Nanobody edits at the interface with a NinB family recombinase

The target was a NinB family recombinase from Enterobacterales, possibly a single domain of it.

Target sequence: MSMNKDGIRLHKSNFYAIGQQIQPMLESGDCYRLIIKPWKDKRSLSQNSLLWMWNSDVASAVNHHSESKLTEEDLHEFLKDMFCPAKPVTVLGETKMVKSTKLLDTEEMTFYLRRIEVWCAERGIKLRIPANSEYHSKGHDHV

Starting nanobody, numbered sequentially along the chain: QVQLQESGGGLVQPGGSLRLSCAASGTTVSSNIMGWYRQAPGKERELVASILSGSFLAYAESVEGRFTISRDNVKNTLYLQMNSLKPEDTAMYYCRDFQSSSWGQGTQVTVSS

Predicted complex (target, then binder):
């Protein structure tokens, strides 16, 4: 069983198959910790991966047209300043407004990604949308 | 060491215009993301306009169509042309070099109604 950082999606349709993969691990008598969380509560992990792919895509597009050497981190900071909503964060009794994509829930992240997509489309910057992404651009309604 | 010096702020009537300048040293304006930010009293600092590389420009929705960011690569200077100024544009305006995360000291723009 391949265990990535995002875990394995558990559904009644694959429960038996997952069980069969776990069974040999238990035959040795070893004990394991099993953590089950709601799938969407993986904190938009597919959205976060897409975000960083898009930071890289924008950096590549900008660098292609110039002598600049912008990193995906540079674009991350820039796009946050443009589109990320500020949220209150309290540290040691002081509250500050912080723009951090780590503070966005799934719907907020979707809105953030959509704003980036529109901004890029207006400027001819092509963004990758992998087939395994949960993000849906224009025309998300499938029959 | 990166140094940024803003100038060109002042008092202006609504509908008026100003041009802000940011003289840079220790960095190259033409090869970096450069931006203008503003901070009104009691508000968070916000990005107003940015010039990435080449001709890629970005503007906050509140200023699009009214403000124009530009640069002079020979003078190593960043500009913000502000037209059709409104009272809500009143703020301290800062120049930023994203690569070094350096800021200038700011220049005050006041649009009096």
């Amino acid at each position: 069983m391949s265990m990535n950082k995002d875990g394995i999606r558990l559904h009644k349709s694959n429960f038996y198959a997952i069980g069969q993969q776990i069974q040999p691990m238990l035959e040795s008598g070893d004990c394991y910790r099993l953590i089950i969380k709601p799938w969407k509560d993986k904190r938009s992990l597919s959205q976060n991966s897409l975000l960083w792919m898009w930071n890289s895509d924008v950096a590549s597009a900008v660098n292609h047209h110039s002598e600049s050497k912008l990193t995906e981190e540079d674009l991350h900071e820039f796009l946050k300043d443009m589109f990320c909503p500020a949220k209150p964060v309290t540290v040691l009794g002081e509250t500050k407004m912080v723009k951090s994509t780590k503070l966005l829930d799934t719907e907020e992240m979707t809105f953030y990604l959509r704003r980036i997509e529109v901004w890029c489309a207006e400027r001819g910057i092509k963004l990758r949308i992998p087939a395994n992404s949960e993000y849906h651009s224009k025309g998300h309604d499938h029959v | 060491q990166v140094q940024l010096q803003e100038s060109g702020g002042g008092l202006v009537q609504p509908g008026g215009s100003l041009r802000l300048s940011c003289a840079a040293s220790g960095t190259t304006v033409s090869s970096n993301i450069m931006g203008w930010y503003r901070q009104a009293p009691g508000k968070e600092r916000e990005l107003v306009a940015s010039i990435l590389s080449g001709s890629f420009l970005a503007y906050a929705e509140s200023v699009e169509g009214r403000f124009t960011i530009s640069r002079d690569n020979v003078k190593n200077t960043l500009y913000l042309q502000m037209n059709s100024l409104k009272p809500e544009d009143t703020a301290m305006y800062y120049c930023r070099d994203f690569q070094s995360s350096s800021w200038g000291q700011g220049t005050q723009v006041t649009v009096s109604s």

All structures and binding effects described here were predicted by computation, and none was measured in an experiment.

The first candidate carried three CDR2 edits: L to Y at position 52, F to S at 56 and L to Q at 57. In the starting design, its parent, L52 lay against target V62 and F78, F56 covered target V62, H65 and I125, and the backbone of L57 hydrogen-bonded to target R123. The candidate underperformed in silico and could not be placed reliably on the target. Crowding at 52 or lost hydrophobic surface at 56 may have been responsible.

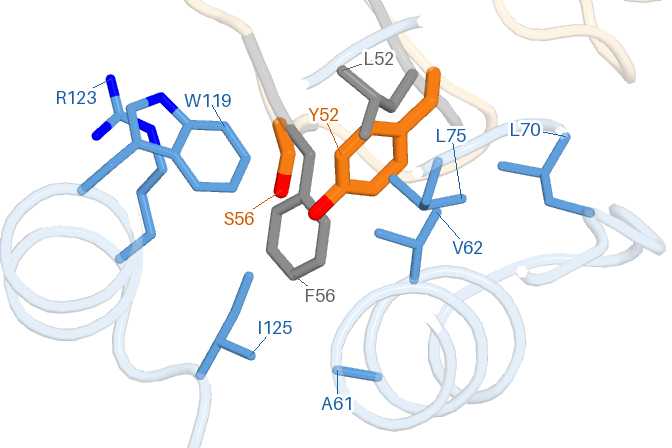
L to Y at 52 and F to S at 56, overlaid on the parent's pose near target V62, L75, W119 and I125, with old side chains gray, new ones orange and target residues blue. In every panel, a dashed line is a polar contact in that particular model; a bond that most other predictions lack is treated as absent in the text.

R to F at position 96 replaced a CDR3 arginine that formed a salt bridge with target D81. This edit underperformed in silico, leaving the binding mode uncertain. The acidic D81 had probably been deprived of a needed positive partner.

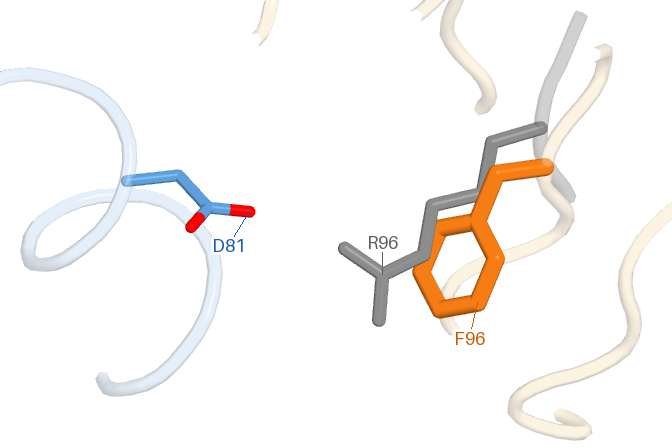
R to F at 96, with target D81.

In CDR1, S to A at position 31 changed a residue that only grazed target S68. In silico, the candidate matched the parent and was not kept. Alanine brushed target S68 and L70, suggesting that the serine hydroxyl contributed little.

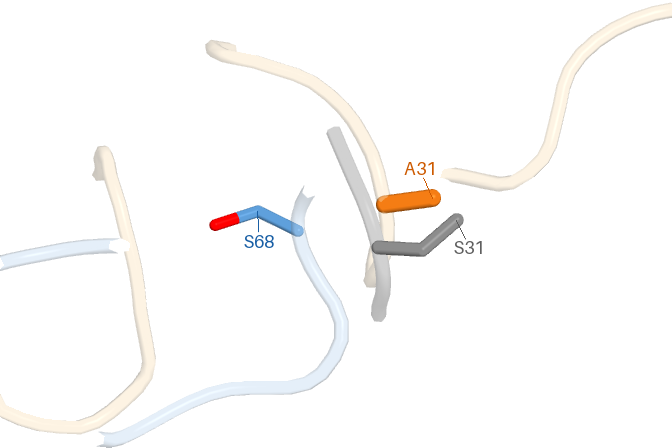
S to A at 31, with target S68.

Y to N at position 59 removed a CDR2 ring in marginal contact with target M82. The candidate underperformed the parent in silico, and no dependable pose emerged. So faint a contact did not explain the result.

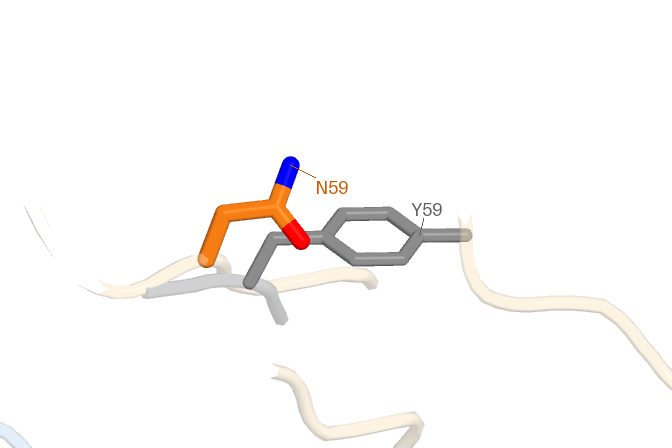
Y to N at 59, with no target residue close enough to draw.

S to N at position 50 was paired with L to F at 52. Both original CDR2 residues rested on target F78, and L52 also met target V62. Together the edits underperformed in silico, without a settled placement. Both enlarged side chains facing a hydrophobic helical surface, so crowding was plausible, although neither was isolated.

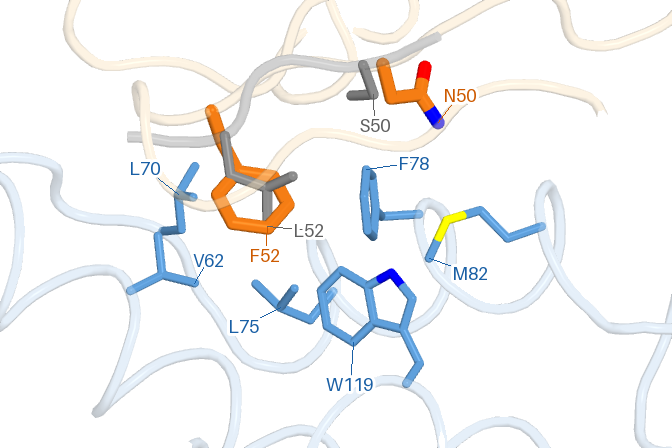
S to N at 50 and L to F at 52, with target V62, L75, F78 and M82.

Another candidate combined S to D at position 31 with G to H at 54. The old residues lightly touched target S68 and S66, respectively. In silico it underperformed, and its position on the target was unresolved. An aspartate near target E67 might have been repelled, or CDR2 might have needed the flexibility of glycine.

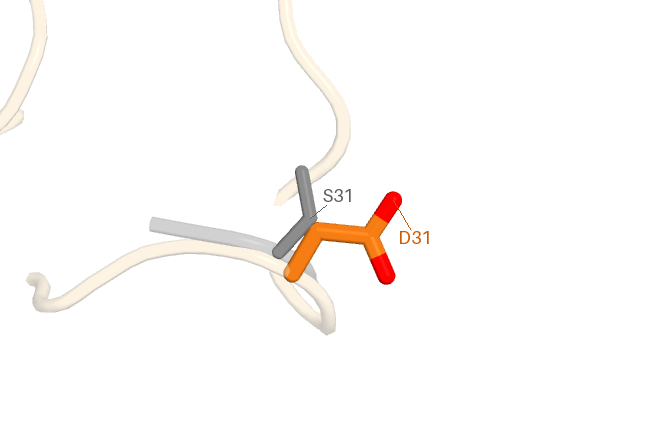
S to D at 31, with no target residue close enough to draw.

F to H at position 98 altered a CDR3 ring that sat against target F78. The candidate outperformed the starting design in silico and became the parent. Histidine kept that contact, binder Q99 gained one with target D74, and binder L47 drew away from target D81. A smaller, more polar ring may have better suited a site bordered by the target's acidic E77 and D81.

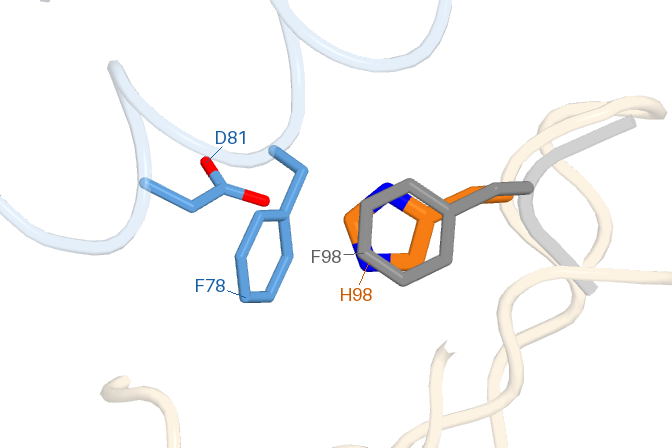
F to H at 98, with target F78 and D81.

S to F at position 31 was then combined with H to Y at 98. S31 had skimmed target S68 and L70, while H98 lay on target F78. The pair underperformed in silico. Y98 retained the F78 contact and hydrogen-bonded to target D81, and the backbone bond from binder L57 to target R123, which had faded in the parent, returned. F31 only brushed the target loop from E67 to L70. These contacts did not account for the decline.

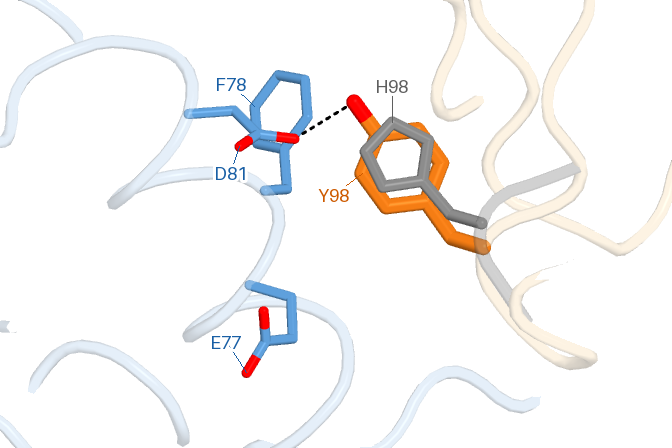
H to Y at 98, with target E77, F78 and D81.

S to T at position 100 changed a CDR3 residue with no persistent target contact. The result in silico was level with the parent, which was retained. Threonine also stayed clear of the target. Elsewhere, binder L57 bonded to target R123, H98 reached target E77 and I33 lost target D74, with no evident net effect.

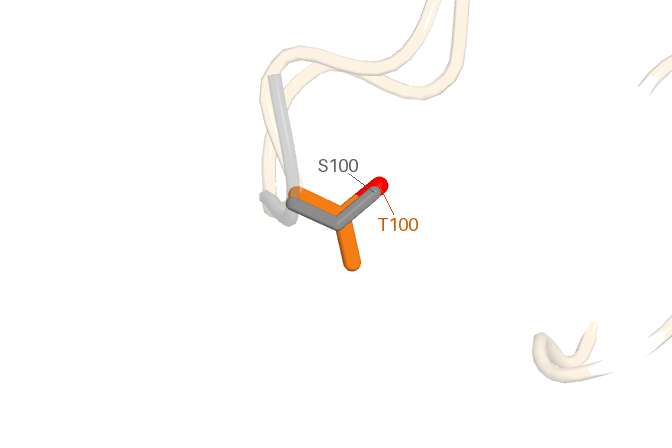
S to T at 100, with no target residue close enough to draw.

Three edits came together in the next candidate: S to I at position 31, L to A at 57 and H to K at 98. S31 had been marginally in touch with target S68 and L70, L57 likewise with target R123, and H98 had rested on target F78. The combination outperformed the parent in silico and was carried forward. K98 formed a salt bridge with target D81, while binder R96 lost its own. The A57 backbone hydrogen-bonded to target W119 and R123, and I31 remained peripheral. Binder L47, L52 and S53 gained contacts with target D81, L75 and S66, respectively, and Q99 left target D74. Lysine may have been a better-placed partner for D81, and alanine may have let the backbone approach more closely, but no edit could be credited alone.

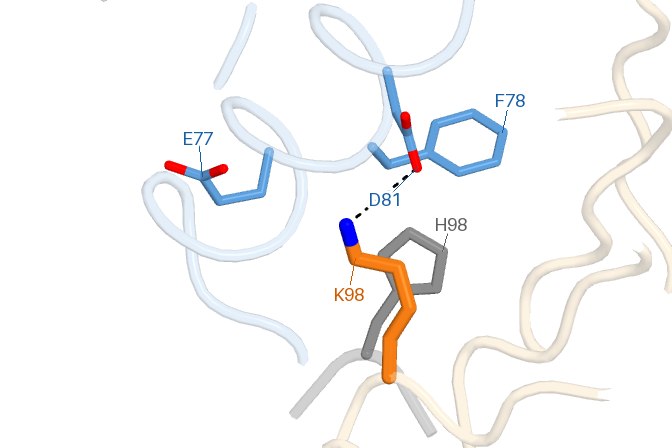
H to K at 98, with target E77, F78 and D81.

S to Y at position 50 put a large ring in place of the serine lying against target F78. This candidate underperformed in silico by a wide margin and yielded no trustworthy pose. As with the earlier asparagine, the space beside F78 was probably too tight for a larger residue.

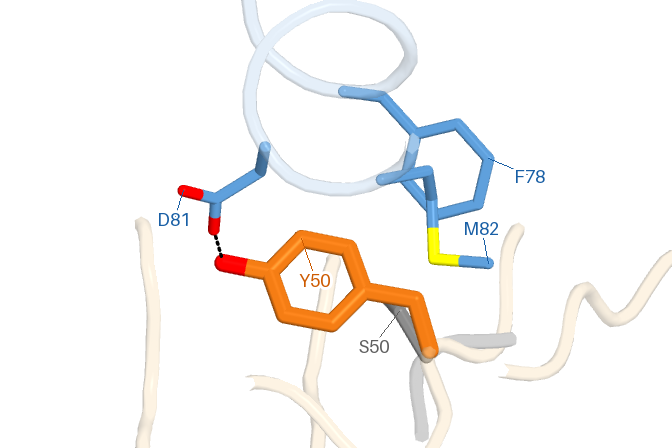
S to Y at 50, with target F78, D81 and M82.

Y to G at position 59 deleted the side chain that grazed target M82. In silico, the edit severely underperformed. Glycine still lay near M82, and binder L52 gained target L70, but Y37 lost its packing against target D81 and S53 its hydrogen bond to target S68. Since asparagine had also fared poorly here, the tyrosine may have supported the nanobody's own binding surface.

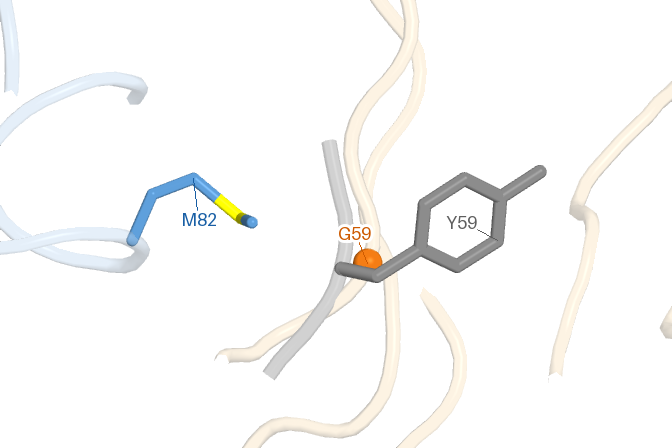
Y to G at 59, with target M82.

S to G at position 53 was made together with S to T at 100. S53 had hydrogen-bonded to target S66 and S68, whereas S100 had no lasting contact. The candidate outperformed the parent in silico, and both edits were kept. G53 only skimmed target V62, S66 and S68, and T100 remained free. Because the threonine edit had been neutral in an earlier parent, position 53 was the likelier cause. Its hydroxyl may have fitted poorly despite the hydrogen bonds.

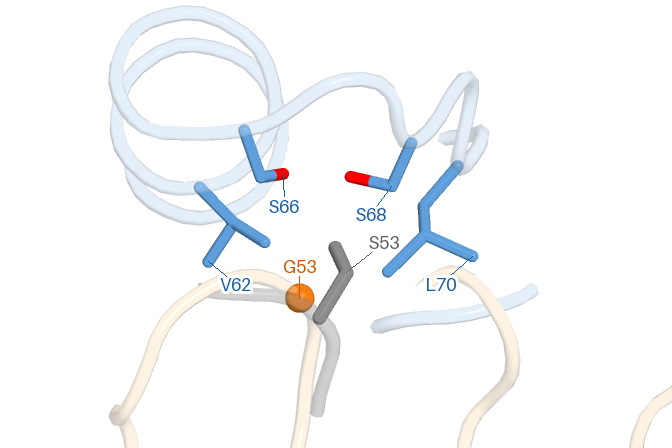
S to G at 53, with target V62, S66, S68 and L70.

One candidate joined I to L at position 31, L to Y at 52 and K to L at 98. In the parent, I31 now lay against target E67 and S68, L52 contacted target V62, L75 and F78, and K98 paired with target D81. It underperformed heavily in silico, and no credible placement was found. Losing the salt bridge and crowding position 52 were both plausible causes. Every candidate with a ring at 52 had fared poorly, though always alongside other edits.

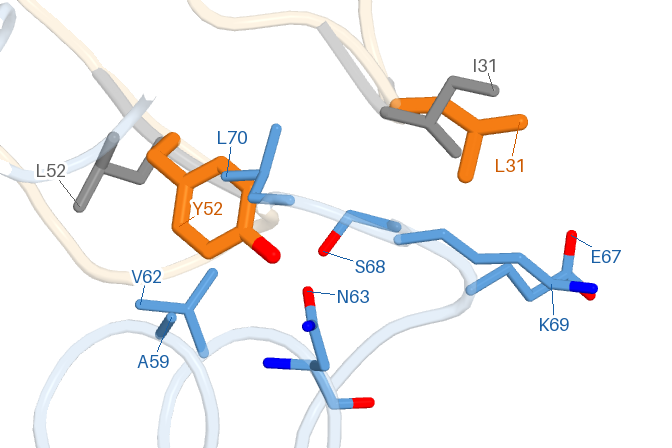
L to Y at 52 and I to L at 31, overlaid on the parent's pose near target V62, E67, S68 and L70.

G to T at position 53 added a side chain where glycine lightly met target V62, S66 and S68. The parent was retained, as this edit underperformed in silico. Threonine pressed against S68 and restored the hydrogen bonds to S66 and S68. As with serine, those bonds may not have repaid the cost of removing water from a hydroxyl.

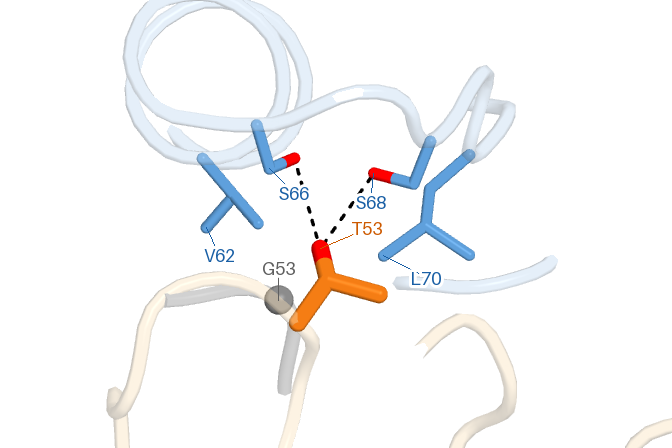
G to T at 53, with target V62, S66, S68 and L70.

G to P at position 53 replaced the same glycine, with its faint contacts to target V62, S66 and S68. Proline outperformed it in silico and entered the parent. The ring nestled against target V62, S68 and L70. It probably supplied nonpolar contact without burying a hydroxyl, and may also have stiffened CDR2 in a suitable shape.

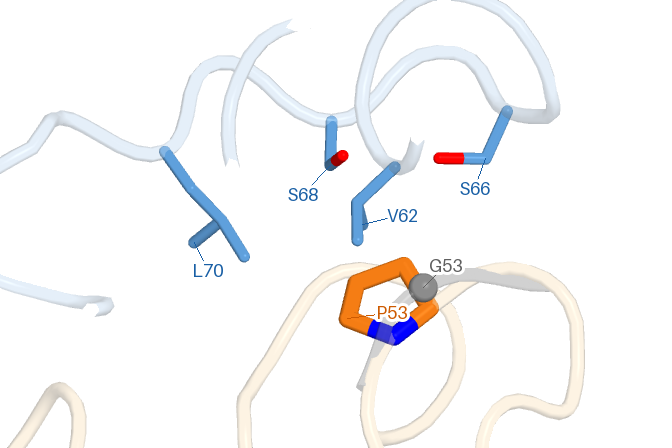
G to P at 53, with target V62, S66, S68 and L70.

S to G at position 101 changed a CDR3 residue that made no consistent target contact. The candidate performed on a par with the parent in silico and was set aside. Glycine was equally detached, which probably explained the indifference.

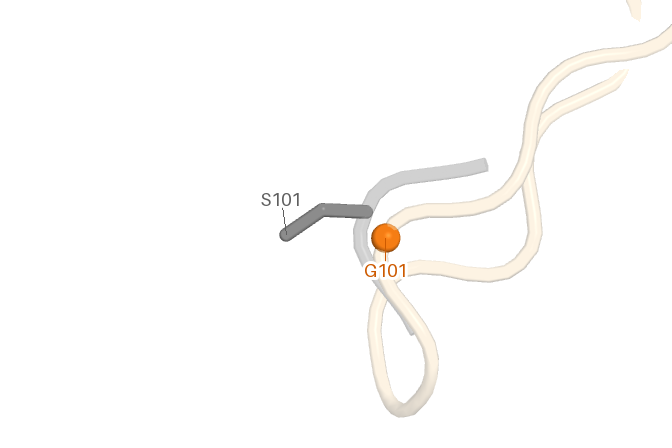
S to G at 101, with no target residue close enough to draw.

N to S at position 32 altered a CDR1 residue that also lacked a stable target contact. No clear difference appeared in silico, and the parent stood. Serine did not engage the target either.

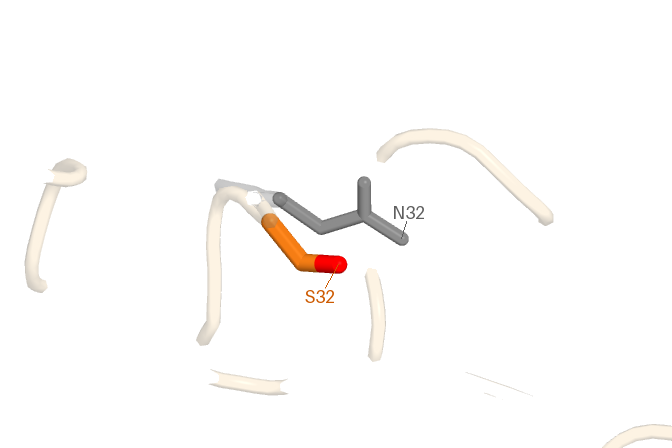
N to S at 32, with no target residue close enough to draw.

The best design was therefore the P53 candidate, which far outperformed the starting design in silico and had a confidently predicted interface. Relative to the start, it carried S to I at 31, S to P at 53, L to A at 57, F to K at 98 and S to T at 100.

Final sequence: QVQLQESGGGLVQPGGSLRLSCAASGTTVSINIMGWYRQAPGKERELVASILPGSFAAYAESVEGRFTISRDNVKNTLYLQMNSLKPEDTAMYYCRDKQTSSWGQGTQVTVSS

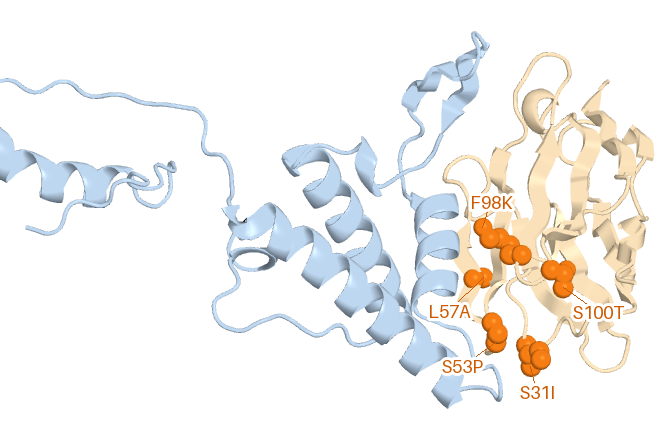
The whole final complex, with the target pale blue, the binder pale orange and side chains that differ from the start as orange spheres.

Overall, the predictions favored close hydrophobic coverage of the target's helical face. Binder I33, a small S50 and an aliphatic L52 surrounded target F78, while F56 covered target V62, H65, W119, R123 and I125. Binder L47 and A58 met target M82, the A57 backbone bonded to target W119 and R123, and framework E44 reached target M97. At target D81, the favored arrangement was a positive partner, finally K98, supported by a hydrogen bond from framework Y37. Beside the target loop from S66 to L70, proline was preferred at binder position 53, with I31 at the rim.

The predictions disfavored larger residues at binder position 50, hydroxyl side chains at 53, loss of Y59 and leaving target D81 without a cationic partner. Rings at 52 and loss of F56 were also suspect, although tested only in combinations. Small edits at 32, 100 and 101 made little predicted difference, and added hydrogen bonds alone did not guarantee stronger predicted binding.